The target was a SWIM-type domain-containing protein from the Terrabacteria group, possibly a single domain of it: MSKTSDALLDDPQNARAYRAMMGLIQKQLTVIVFIPGIAWVVNSTMSGKPHEYMVTKNGTWACTCPDFTKRQKPCKHIAAVKLLTEQSV

The starting binder was a nanobody of 114 residues: QVQLVESGGGLVQAEGSLRLSCLVSGDSFGFGLLGWYRQAPGKQREFVARILGDDIITYADSVRGRFTISKDNSKKTLYLQMGSLQPEDTAVYYCRLDGYYSYWGQGTQVTVSS

Modelled complex:
């Protein structure tokens, strides 16, 4: 295993982005615009149970999910919204 | 490991068309986010189009309606069909894969003359 920061699974934030990609591909995450540019509803079955979370961008990204509320850092739901809405490199 | 090789660039007159191809070697083709980016002289690299899985497609506003991203899973090839080309589309076009790791191709030059 590489000891560099290039290893995706060794960086928790990269792992969340990867899980968001896979969740979107497998339709275990879906994203619905609630307020354009400001708020999105993210429906998830990735845990095996249905959950509904709100992602917001009001200066900073936030989510109502337990991962974000505990860590105050981007979760996979924020990553999913960013994958679908951002146009930057 | 993974290599991305772009082709199909060249010189074309305004309002013309080109199709870019990106051949992806390795096992990552179907498990990531594939995209096209471009960099014009003196500018920062910018997003053009991307496809996640088979059907989640996003375009930059500047190319929507003129460019079409697609892929052929059996050939491990990503495509960009570029229509209604304008001189402002002149750039080096790069293929990118975002999966476990991120990879860039070497780029292919597209030049649109007036």
């Amino acid at each position: 295993m590489s000891k560099t920061s290039d290893a995706l699974l060794d960086d928790p934030q990269n792992a969340r982005a990867y899980r968001a990609m896979m969740g979107l591909i497998q339709k275990q995450l879906t994203v619905i615009v609630f307020i354009p540019g400001i708020a999105w509803v993210v429906n998830s079955t990735m845990s095996g149970k249905p959950h509904e979370y709100m992602v917001t961008k009001n200066g900073t990204w936030a989510c109502t999910c337990p991962d974000f509320t505990k860590r105050q850092k981007p979760c996979k739901h924020i990553a999913a919204v960013k994958l679908l809405t951002e146009q930057s490199v | 490991q993974v290599q991305l090789v772009e082709s199909g660039g060249g010189l074309v007159q305004a309002e013309g068309s080109l199709r870019l191809s990106c051949l992806v070697s390795g096992d990552s083709f179907g498990f990531g986010l594939l995209g096209w980016y471009r960099q014009a002289p003196g500018k920062q690299r910018e997003f053009v189009a991307r496809i996640l899985g088979d059907d989640i497609i996003t375009y930059a506003d500047s190319v929507r309606g003129r460019f079409t991203i697609s892929k052929d899973n059996s050939k491990k090839t990503l495509y960009l069909q570029m229509g209604s080309l304008q001189p402002e589309d002149t750039a080096v076009y790069y293929c990118r894969l975002d999966g476990y790791y991120s990879y860039w191709g070497q780029g292919t030059q597209v030049t649109v003359s007036s």

The site lay mostly on helices, taking in target residues between Thr4 and Ile25 and from Lys82 to Thr85, with loop residues such as Asp11, Pro74 and the tail from Glu86 to Val89. Numbering runs sequentially along each chain, without any antibody scheme. Every structure and binding effect described here is a computed prediction, and none was measured.

The starting nanobody was the first working design, against which candidates were compared. The model could not place it on the target with confidence, so its residues had no established contacts.

The first candidate combined D55A in CDR2 with Y100V in CDR3, trimming an acid and an aromatic ring. The modelled interaction got weaker. The placement remained uncertain, and neither change could be singled out as the cause.

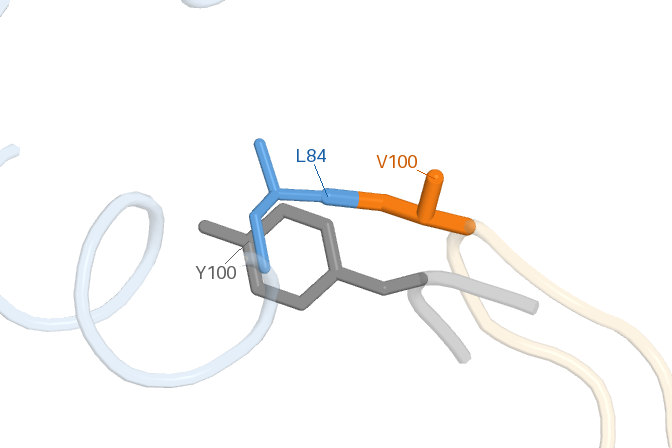
Y100V near target Leu84, with the old binder laid onto the new pose; close-ups show the old side chain in gray, the new one in orange and target residues in blue. In every panel, a dashed line is a polar contact in that particular model; the description keeps to bonds found in a majority of the models.

D55Y replaced the same acid with a large aromatic side chain. This candidate was inferior by the score. Tyrosine can both pack and hydrogen-bond, but no dependable pose emerged to show it doing either.

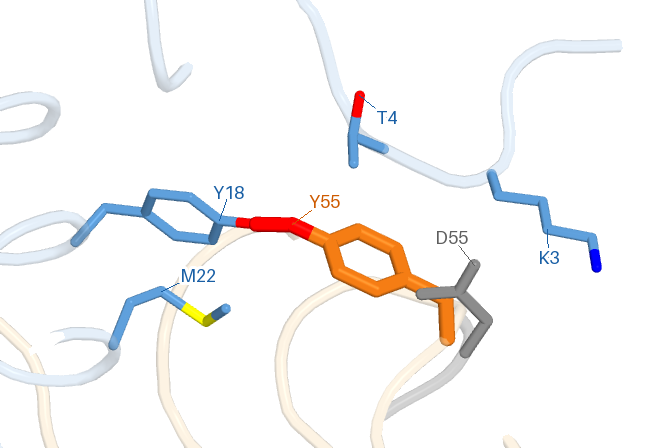
D55Y with target Lys3, Thr4, Tyr18 and Met22, the old binder laid onto the new pose.

In CDR1, L33F exchanged a leucine with no known partner for a rigid ring. By the model, the nanobody became less likely to bind. Its position was still unresolved, leaving no contacts to explain why.

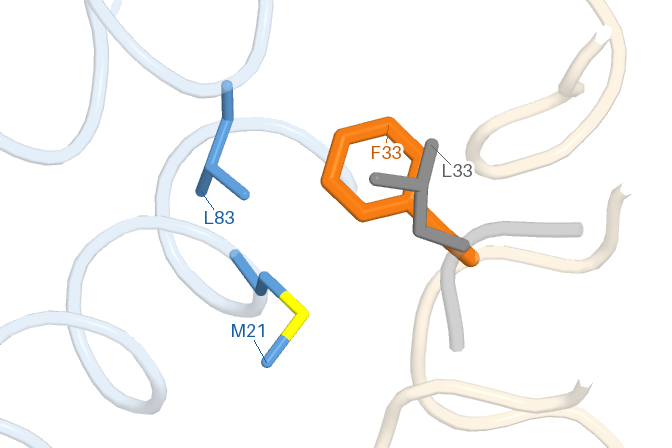
L33F beside target Met21 and Leu83.

The next candidate paired R50N, which removed a positive charge from CDR2, with G99Y, which put a ring into CDR3. The modelled interaction weakened. Again there was no reliable complex, and the effects of the two changes could not be separated.

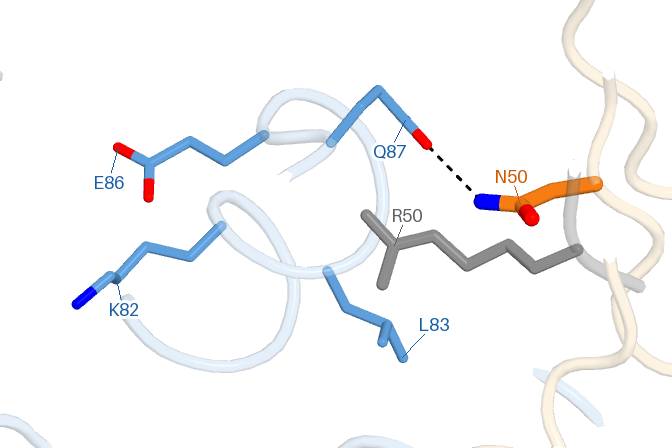
R50N with target Lys82, Leu83, Glu86 and Gln87.

G53L added a hydrophobic side chain at a CDR2 glycine. The score put this candidate below the working design. Glycine permits backbone shapes that other residues resist, which may have mattered, although no trustworthy pose was available to check.

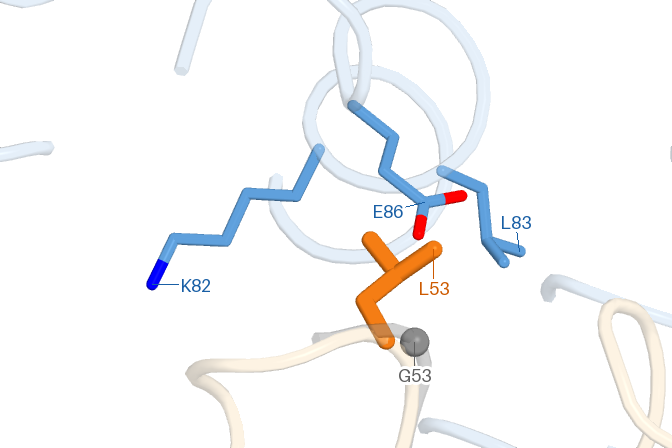
G53L near target Lys82, Leu83 and Glu86, the old binder laid onto the new pose.

D98M swapped a CDR3 acid for a flexible, nonpolar methionine. The modelled interaction was essentially unchanged. The new side chain only grazed the target's Met21, apparently too little to matter, and the change was not kept.

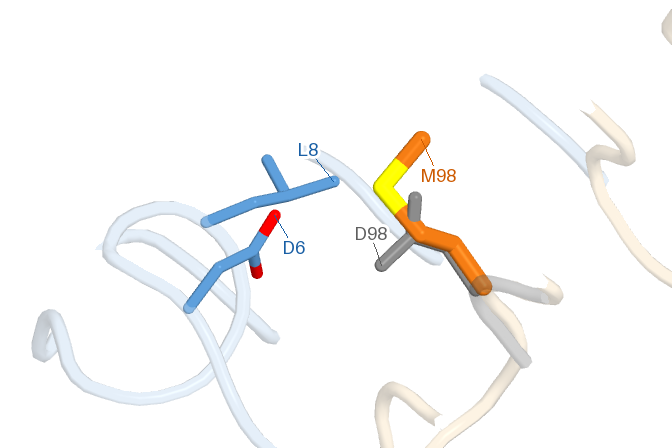
D98M with target Asp6 and Leu8, the old binder laid onto the new pose.

L52F enlarged a CDR2 leucine whose partners were still unknown. The model judged binding less likely. The candidate found no settled position on the target, so the cause stayed open.

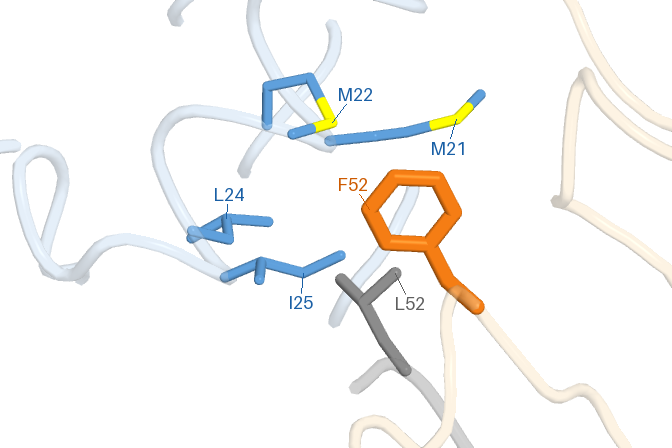
L52F beside target Met21, Met22, Leu24 and Ile25.

G99L gave the CDR3 glycine, also without established contacts, a branched hydrophobic side chain. The modelled interaction got much stronger, and this candidate became the working design. The nanobody now had a defined pose, with Leu99 packed against the target's Leu8, Asn14, Ala17 and Tyr18. Leucine probably filled a largely nonpolar space between these helical residues that glycine could not occupy, anchoring the loop. The earlier tyrosine at this position had come with R50N, so it did not establish whether a ring could also fit.

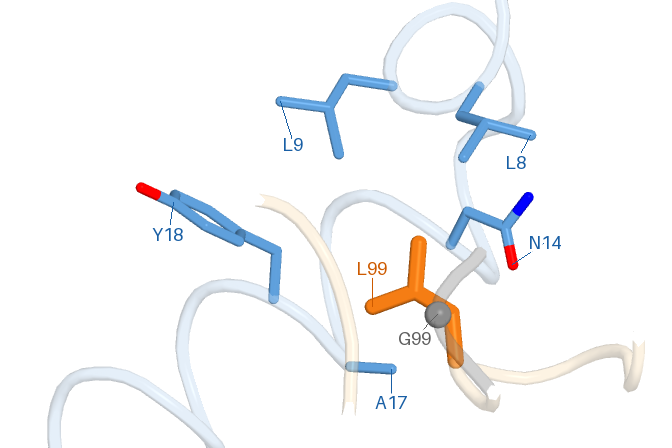
G99L among target Leu8, Leu9, Asn14, Ala17 and Tyr18, the old binder laid onto the new pose.

In this pose the binder's Gly53 lay at the edge of the target's Ile25, and G53E placed an acid there. The candidate was far inferior by the score, and the model could no longer position it reliably. A charge beside a hydrophobic residue is costly to shield from water. Since leucine had also fared poorly here, however, added bulk or lost backbone freedom was the more general explanation.

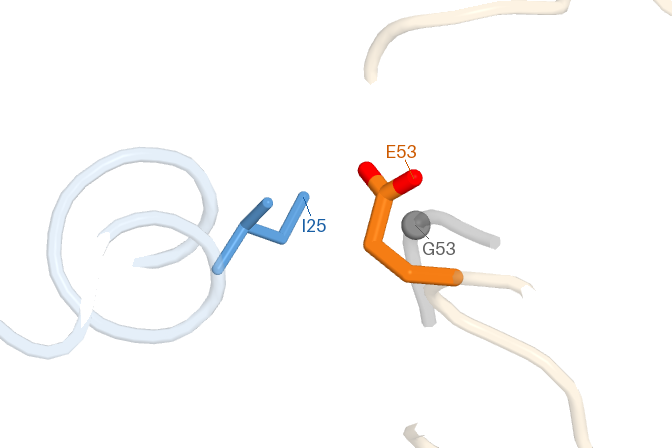
G53E beside target Ile25, the variant laid onto the earlier design's pose.

S28E and F31L were made together in CDR1. Ser28 had brushed the target's Leu8, while Phe31 had packed against its Asp6, Leu9 and Tyr18. By the model, binding became much less likely. The pose shifted, and neither new residue held a steady contact. The binder's Ile56 reached target Leu24, but its Val2 left Leu8 and its Arg50 lost a hydrogen bond to the Leu84 backbone. The smaller side chain at 31, the new charge at 28, or both may have dislodged the loop.

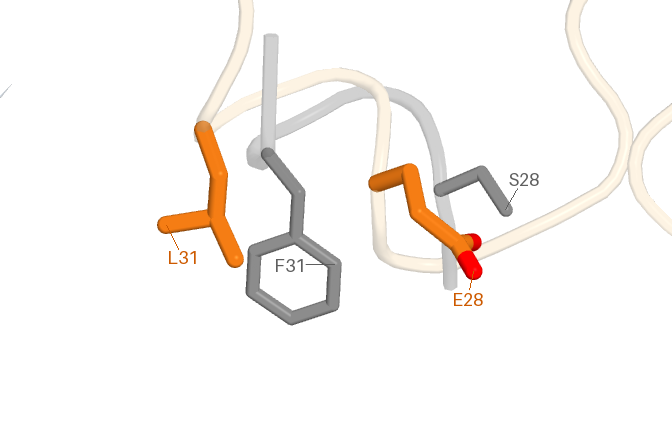
F31L and S28E, the old binder laid onto the new pose, with no target residue close enough to draw.

Y100Q removed a CDR3 ring that had packed on the target's Gln13 and Asn14, at a position whose backbone hydrogen-bonded to Asn14. The modelled interaction got much weaker, and no dependable pose remained. Glutamine is polar like its would-be partners, but it lacks the broad, flat face that probably held this part of the loop against them.

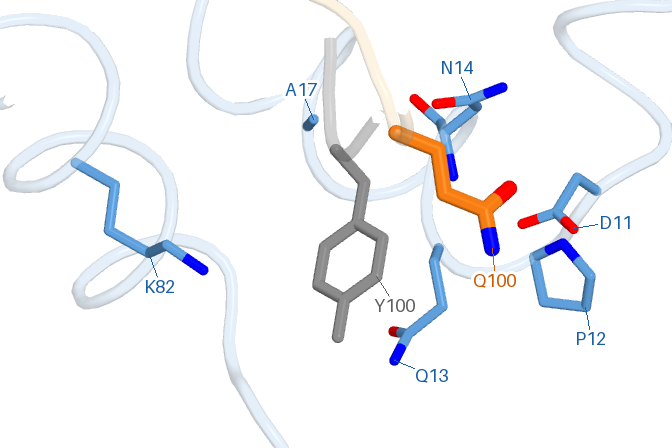
Y100Q near target Asp11, Gln13, Asn14 and Ala17, the variant laid onto the earlier design's pose.

L52F was then combined with Y101N. Leu52 had rested on the target's Met21, Leu24 and Ile25; Tyr101 had packed on its Asp11 and Asn14 and made a backbone hydrogen bond to Asn14. The score placed the pair far below the working design. Phe52 kept Met21 and Leu24 but not Ile25, while Asn101 kept the backbone bond and traded its packing for a hydrogen bond to Asp11. The binder's Arg50 also lost its hold on target Leu84. The new polar contact apparently did not repay the lost packing, though either change could have been responsible.

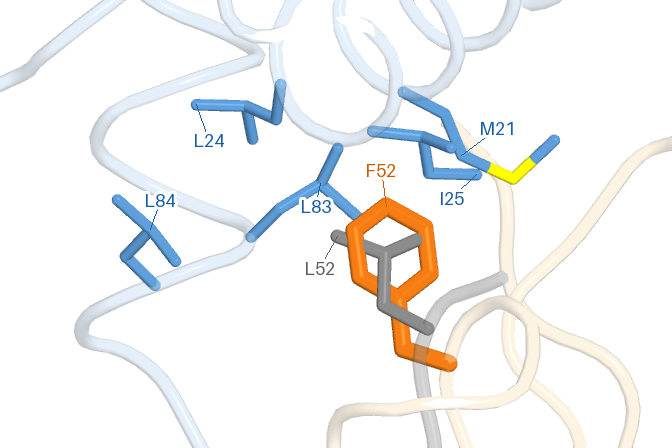
L52F with target Met21, Leu24, Ile25, Leu83 and Leu84.

L33K put a positive charge where leucine had packed on the target's Leu83. The candidate was superior by the score and became the working design. Lys33 still packed on Leu83 and also hydrogen-bonded to the backbone of target Leu83 and Glu86. Lysine probably suited this helix end because its carbon chain preserved nonpolar contact while its amine reached exposed carbonyl groups, which neither leucine nor phenylalanine could bond to. Elsewhere, the binder's Tyr101 gained a hydrogen bond to target Gln13, and its Asp27 no longer sat close to the like-charged Asp6. Its Arg50 gave up packing on Leu84 and a bond to the Leu83 backbone.

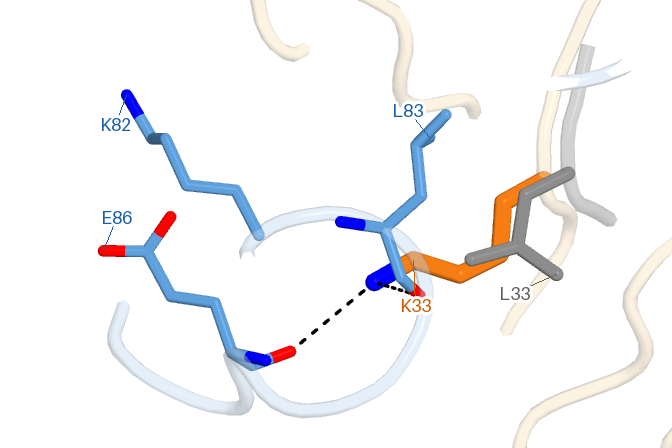
L33K beside target Lys82, Leu83 and Glu86.

F31R and L52G altered two hydrophobic contacts at once: Phe31 had lain against the target's Leu9 and Tyr18, and Leu52 against its Met21. The model rated binding far less likely and could not settle on a pose. Putting a charge on one nonpolar patch while stripping the side chain from another plausibly undermined both, but their shares were unknown.

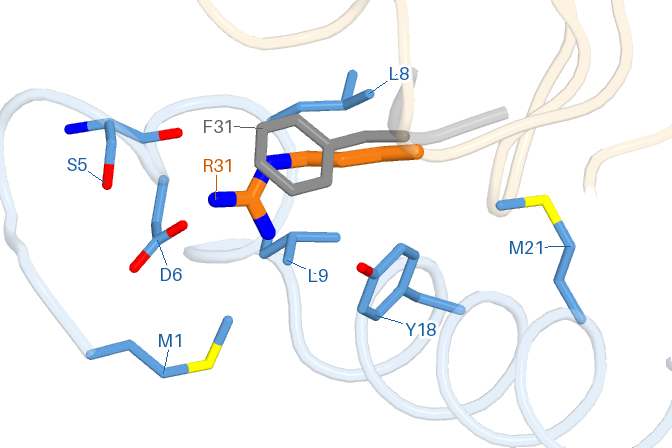
F31R near target Ser5, Asp6, Leu9 and Tyr18, the variant laid onto the earlier design's pose.

Y100V was next tried alone. Tyr100 now packed on the target's Gln13 and Pro74, hydrogen-bonded to Gln13, and bonded through its backbone to Asn14. The modelled interaction weakened greatly. Valine merely packed on Asn14, while the binder's Leu99 lost that residue, its Lys33 stopped packing on Leu83, and its Val2 left Leu8. New contacts from binder Asp27, Phe31 and Ile56 did not compensate. Since both polar glutamine and nonpolar valine had done badly, tyrosine's size and shape seemed to be what counted.

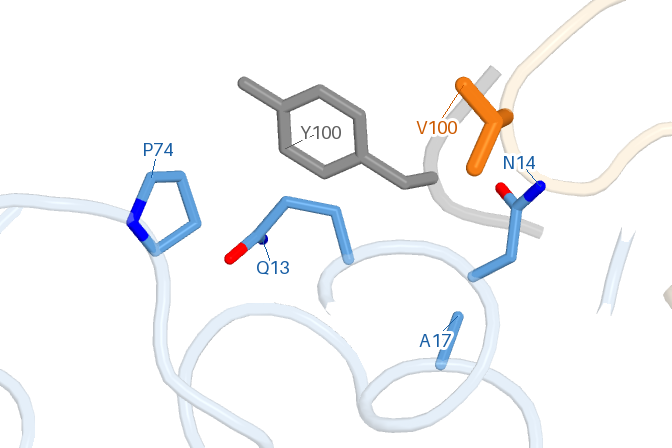
Y100V with target Gln13, Asn14, Ala17 and Pro74.

S28T and F31I introduced side chains that branch close to the backbone. Ser28 had only skimmed the target's Leu8, and Phe31 had packed on its Leu9 and Tyr18. The modelled interaction got stronger, and the working design took on both changes. Thr28 packed on target Thr4, and Ile31 on Ser5, Leu8 and Tyr18. The binder's Asp27 gained hydrogen bonds to the side chain and backbone of Ser5, although its Tyr37 left Val89 and its Tyr101 lost the bond to Gln13. The pair probably seated CDR1 more snugly against the first helix. Neither change was tested alone, and the contrast with S28E plus F31L suggested that simply being hydrophobic at 31 was not enough.

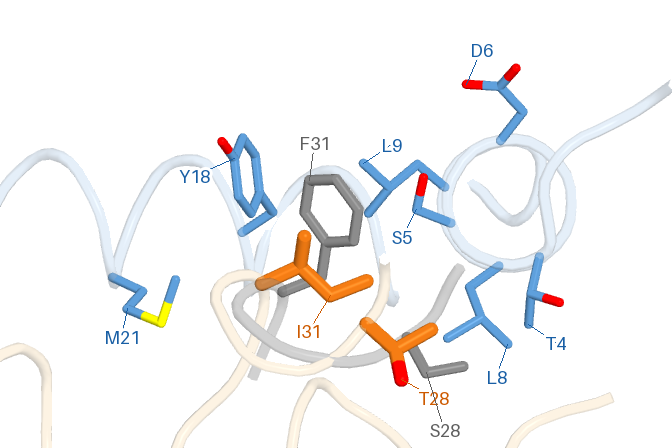
F31I and S28T with target Thr4, Ser5, Leu8, Leu9 and Tyr18.

G53E was made on this updated design, where Gly53 still just reached the target's Ile25. By the model, the candidate was much less likely to bind. The pose again became unreliable, suggesting that the CDR1 changes had done nothing to make this position more tolerant.

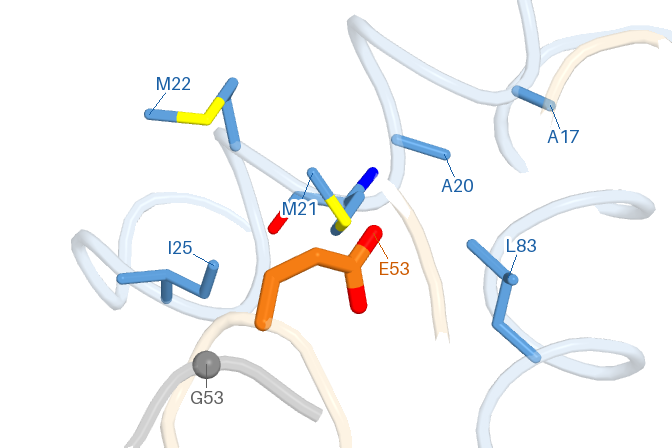
G53E near target Met21, Met22 and Ile25, the variant laid onto the earlier design's pose.

T58L enlarged a CDR2 residue that had made only glancing contact with the target's Gln87. It proved far inferior by the score. Leu58 did pack on Gln87, and the binder gained contacts from Tyr37 to target Val89 and from Ile56 to Leu24, plus a salt bridge from Asp55 to Lys27. However, its Asp27 lost the hydrogen bonds to Ser5, and its Val2 left Leu8. The local gain could not explain the result; the nanobody may have tilted away from the first helix, where contact mattered more.

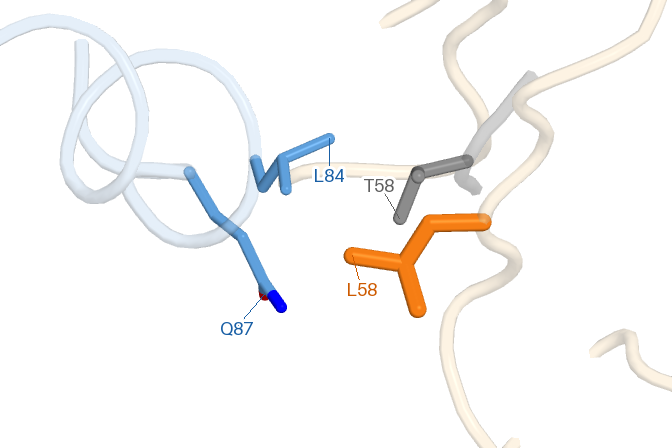
T58L beside target Leu84 and Gln87.

L52Q came together with R96S in CDR3. Leu52 had packed on the target's Met21 and Leu24, whereas Arg96 had lightly touched its Ser88 and Val89. The modelled interaction became much weaker. The pose moved, and neither replacement kept a steady contact. The binder's Asp27 lost its backbone bond and packing with target Ser5, Thr28 slid from Thr4 to Leu8, and Ile31 picked up Leu9. A polar amide facing the hydrophobic patch was a plausible cause, although R96S could also have contributed.

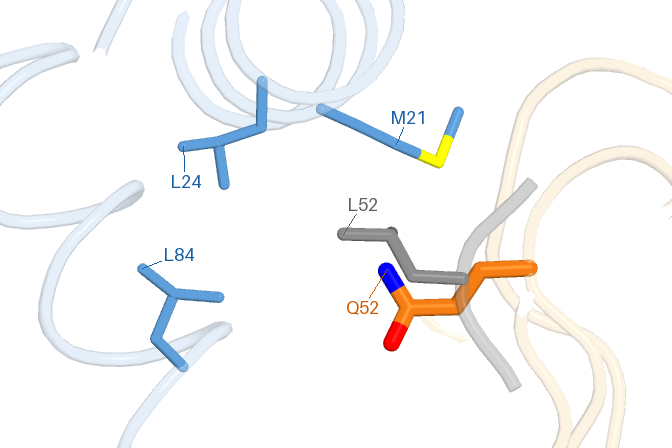
L52Q with target Met21, Leu24 and Leu84.

The best design overall carried S28T, F31I, L33K and G99L. It was far superior to the start by the score, and its interface was predicted with confidence.

Its sequence was: QVQLVESGGGLVQAEGSLRLSCLVSGDTFGIGKLGWYRQAPGKQREFVARILGDDIITYADSVRGRFTISKDNSKKTLYLQMGSLQPEDTAVYYCRLDLYYSYWGQGTQVTVSS

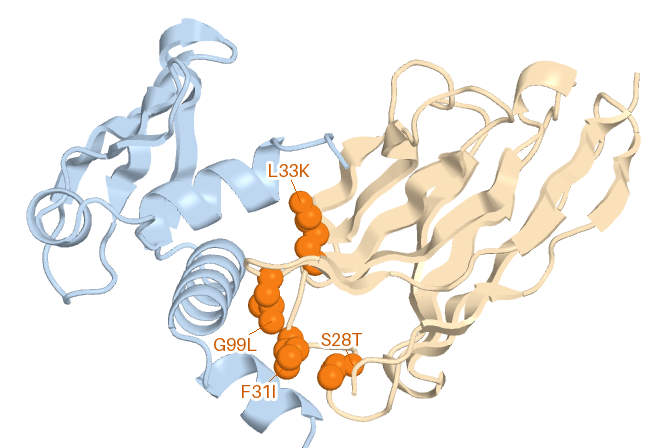
The whole final complex, with the target pale blue, the binder pale orange and the side chains that differ from the start as orange spheres.

For this target, the predictions favored a hydrophobic anchor at binder position 99, where leucine fitted among target Leu8, Asn14, Ala17 and Tyr18. Beside it they favored tyrosine at 100, lying on Gln13 and Asn14. Binder Tyr101 and Tyr103 also hydrogen-bonded to Asn14, making it a focus of CDR3. Along the target's first helix, the preferred arrangement was the compact pair Thr28 and Ile31, with binder Asp27 bonding to Thr4 and Ser5 and binder Val2 packing on Leu8.

At the helix end around target Leu83 and Leu84, the predictions favored long side chains able to donate hydrogen bonds to the backbone, as binder Lys33 and Arg50 did. Leucine remained the choice at 52, against target Met21 and Leu24, although its replacements were mostly tested alongside other changes. Framework residues Arg45, Phe47 and Trp104 covered Gln87 and Val89 in the target's tail.

The predictions argued against replacing Gly53 with a bulky or acidic residue, shrinking Tyr100, or putting leucine at 58. More tentatively, they disfavored charged or polar side chains at 31 and 52. Extra contacts at the rim did not improve predicted binding when they came with a looser hold on the target's first helix.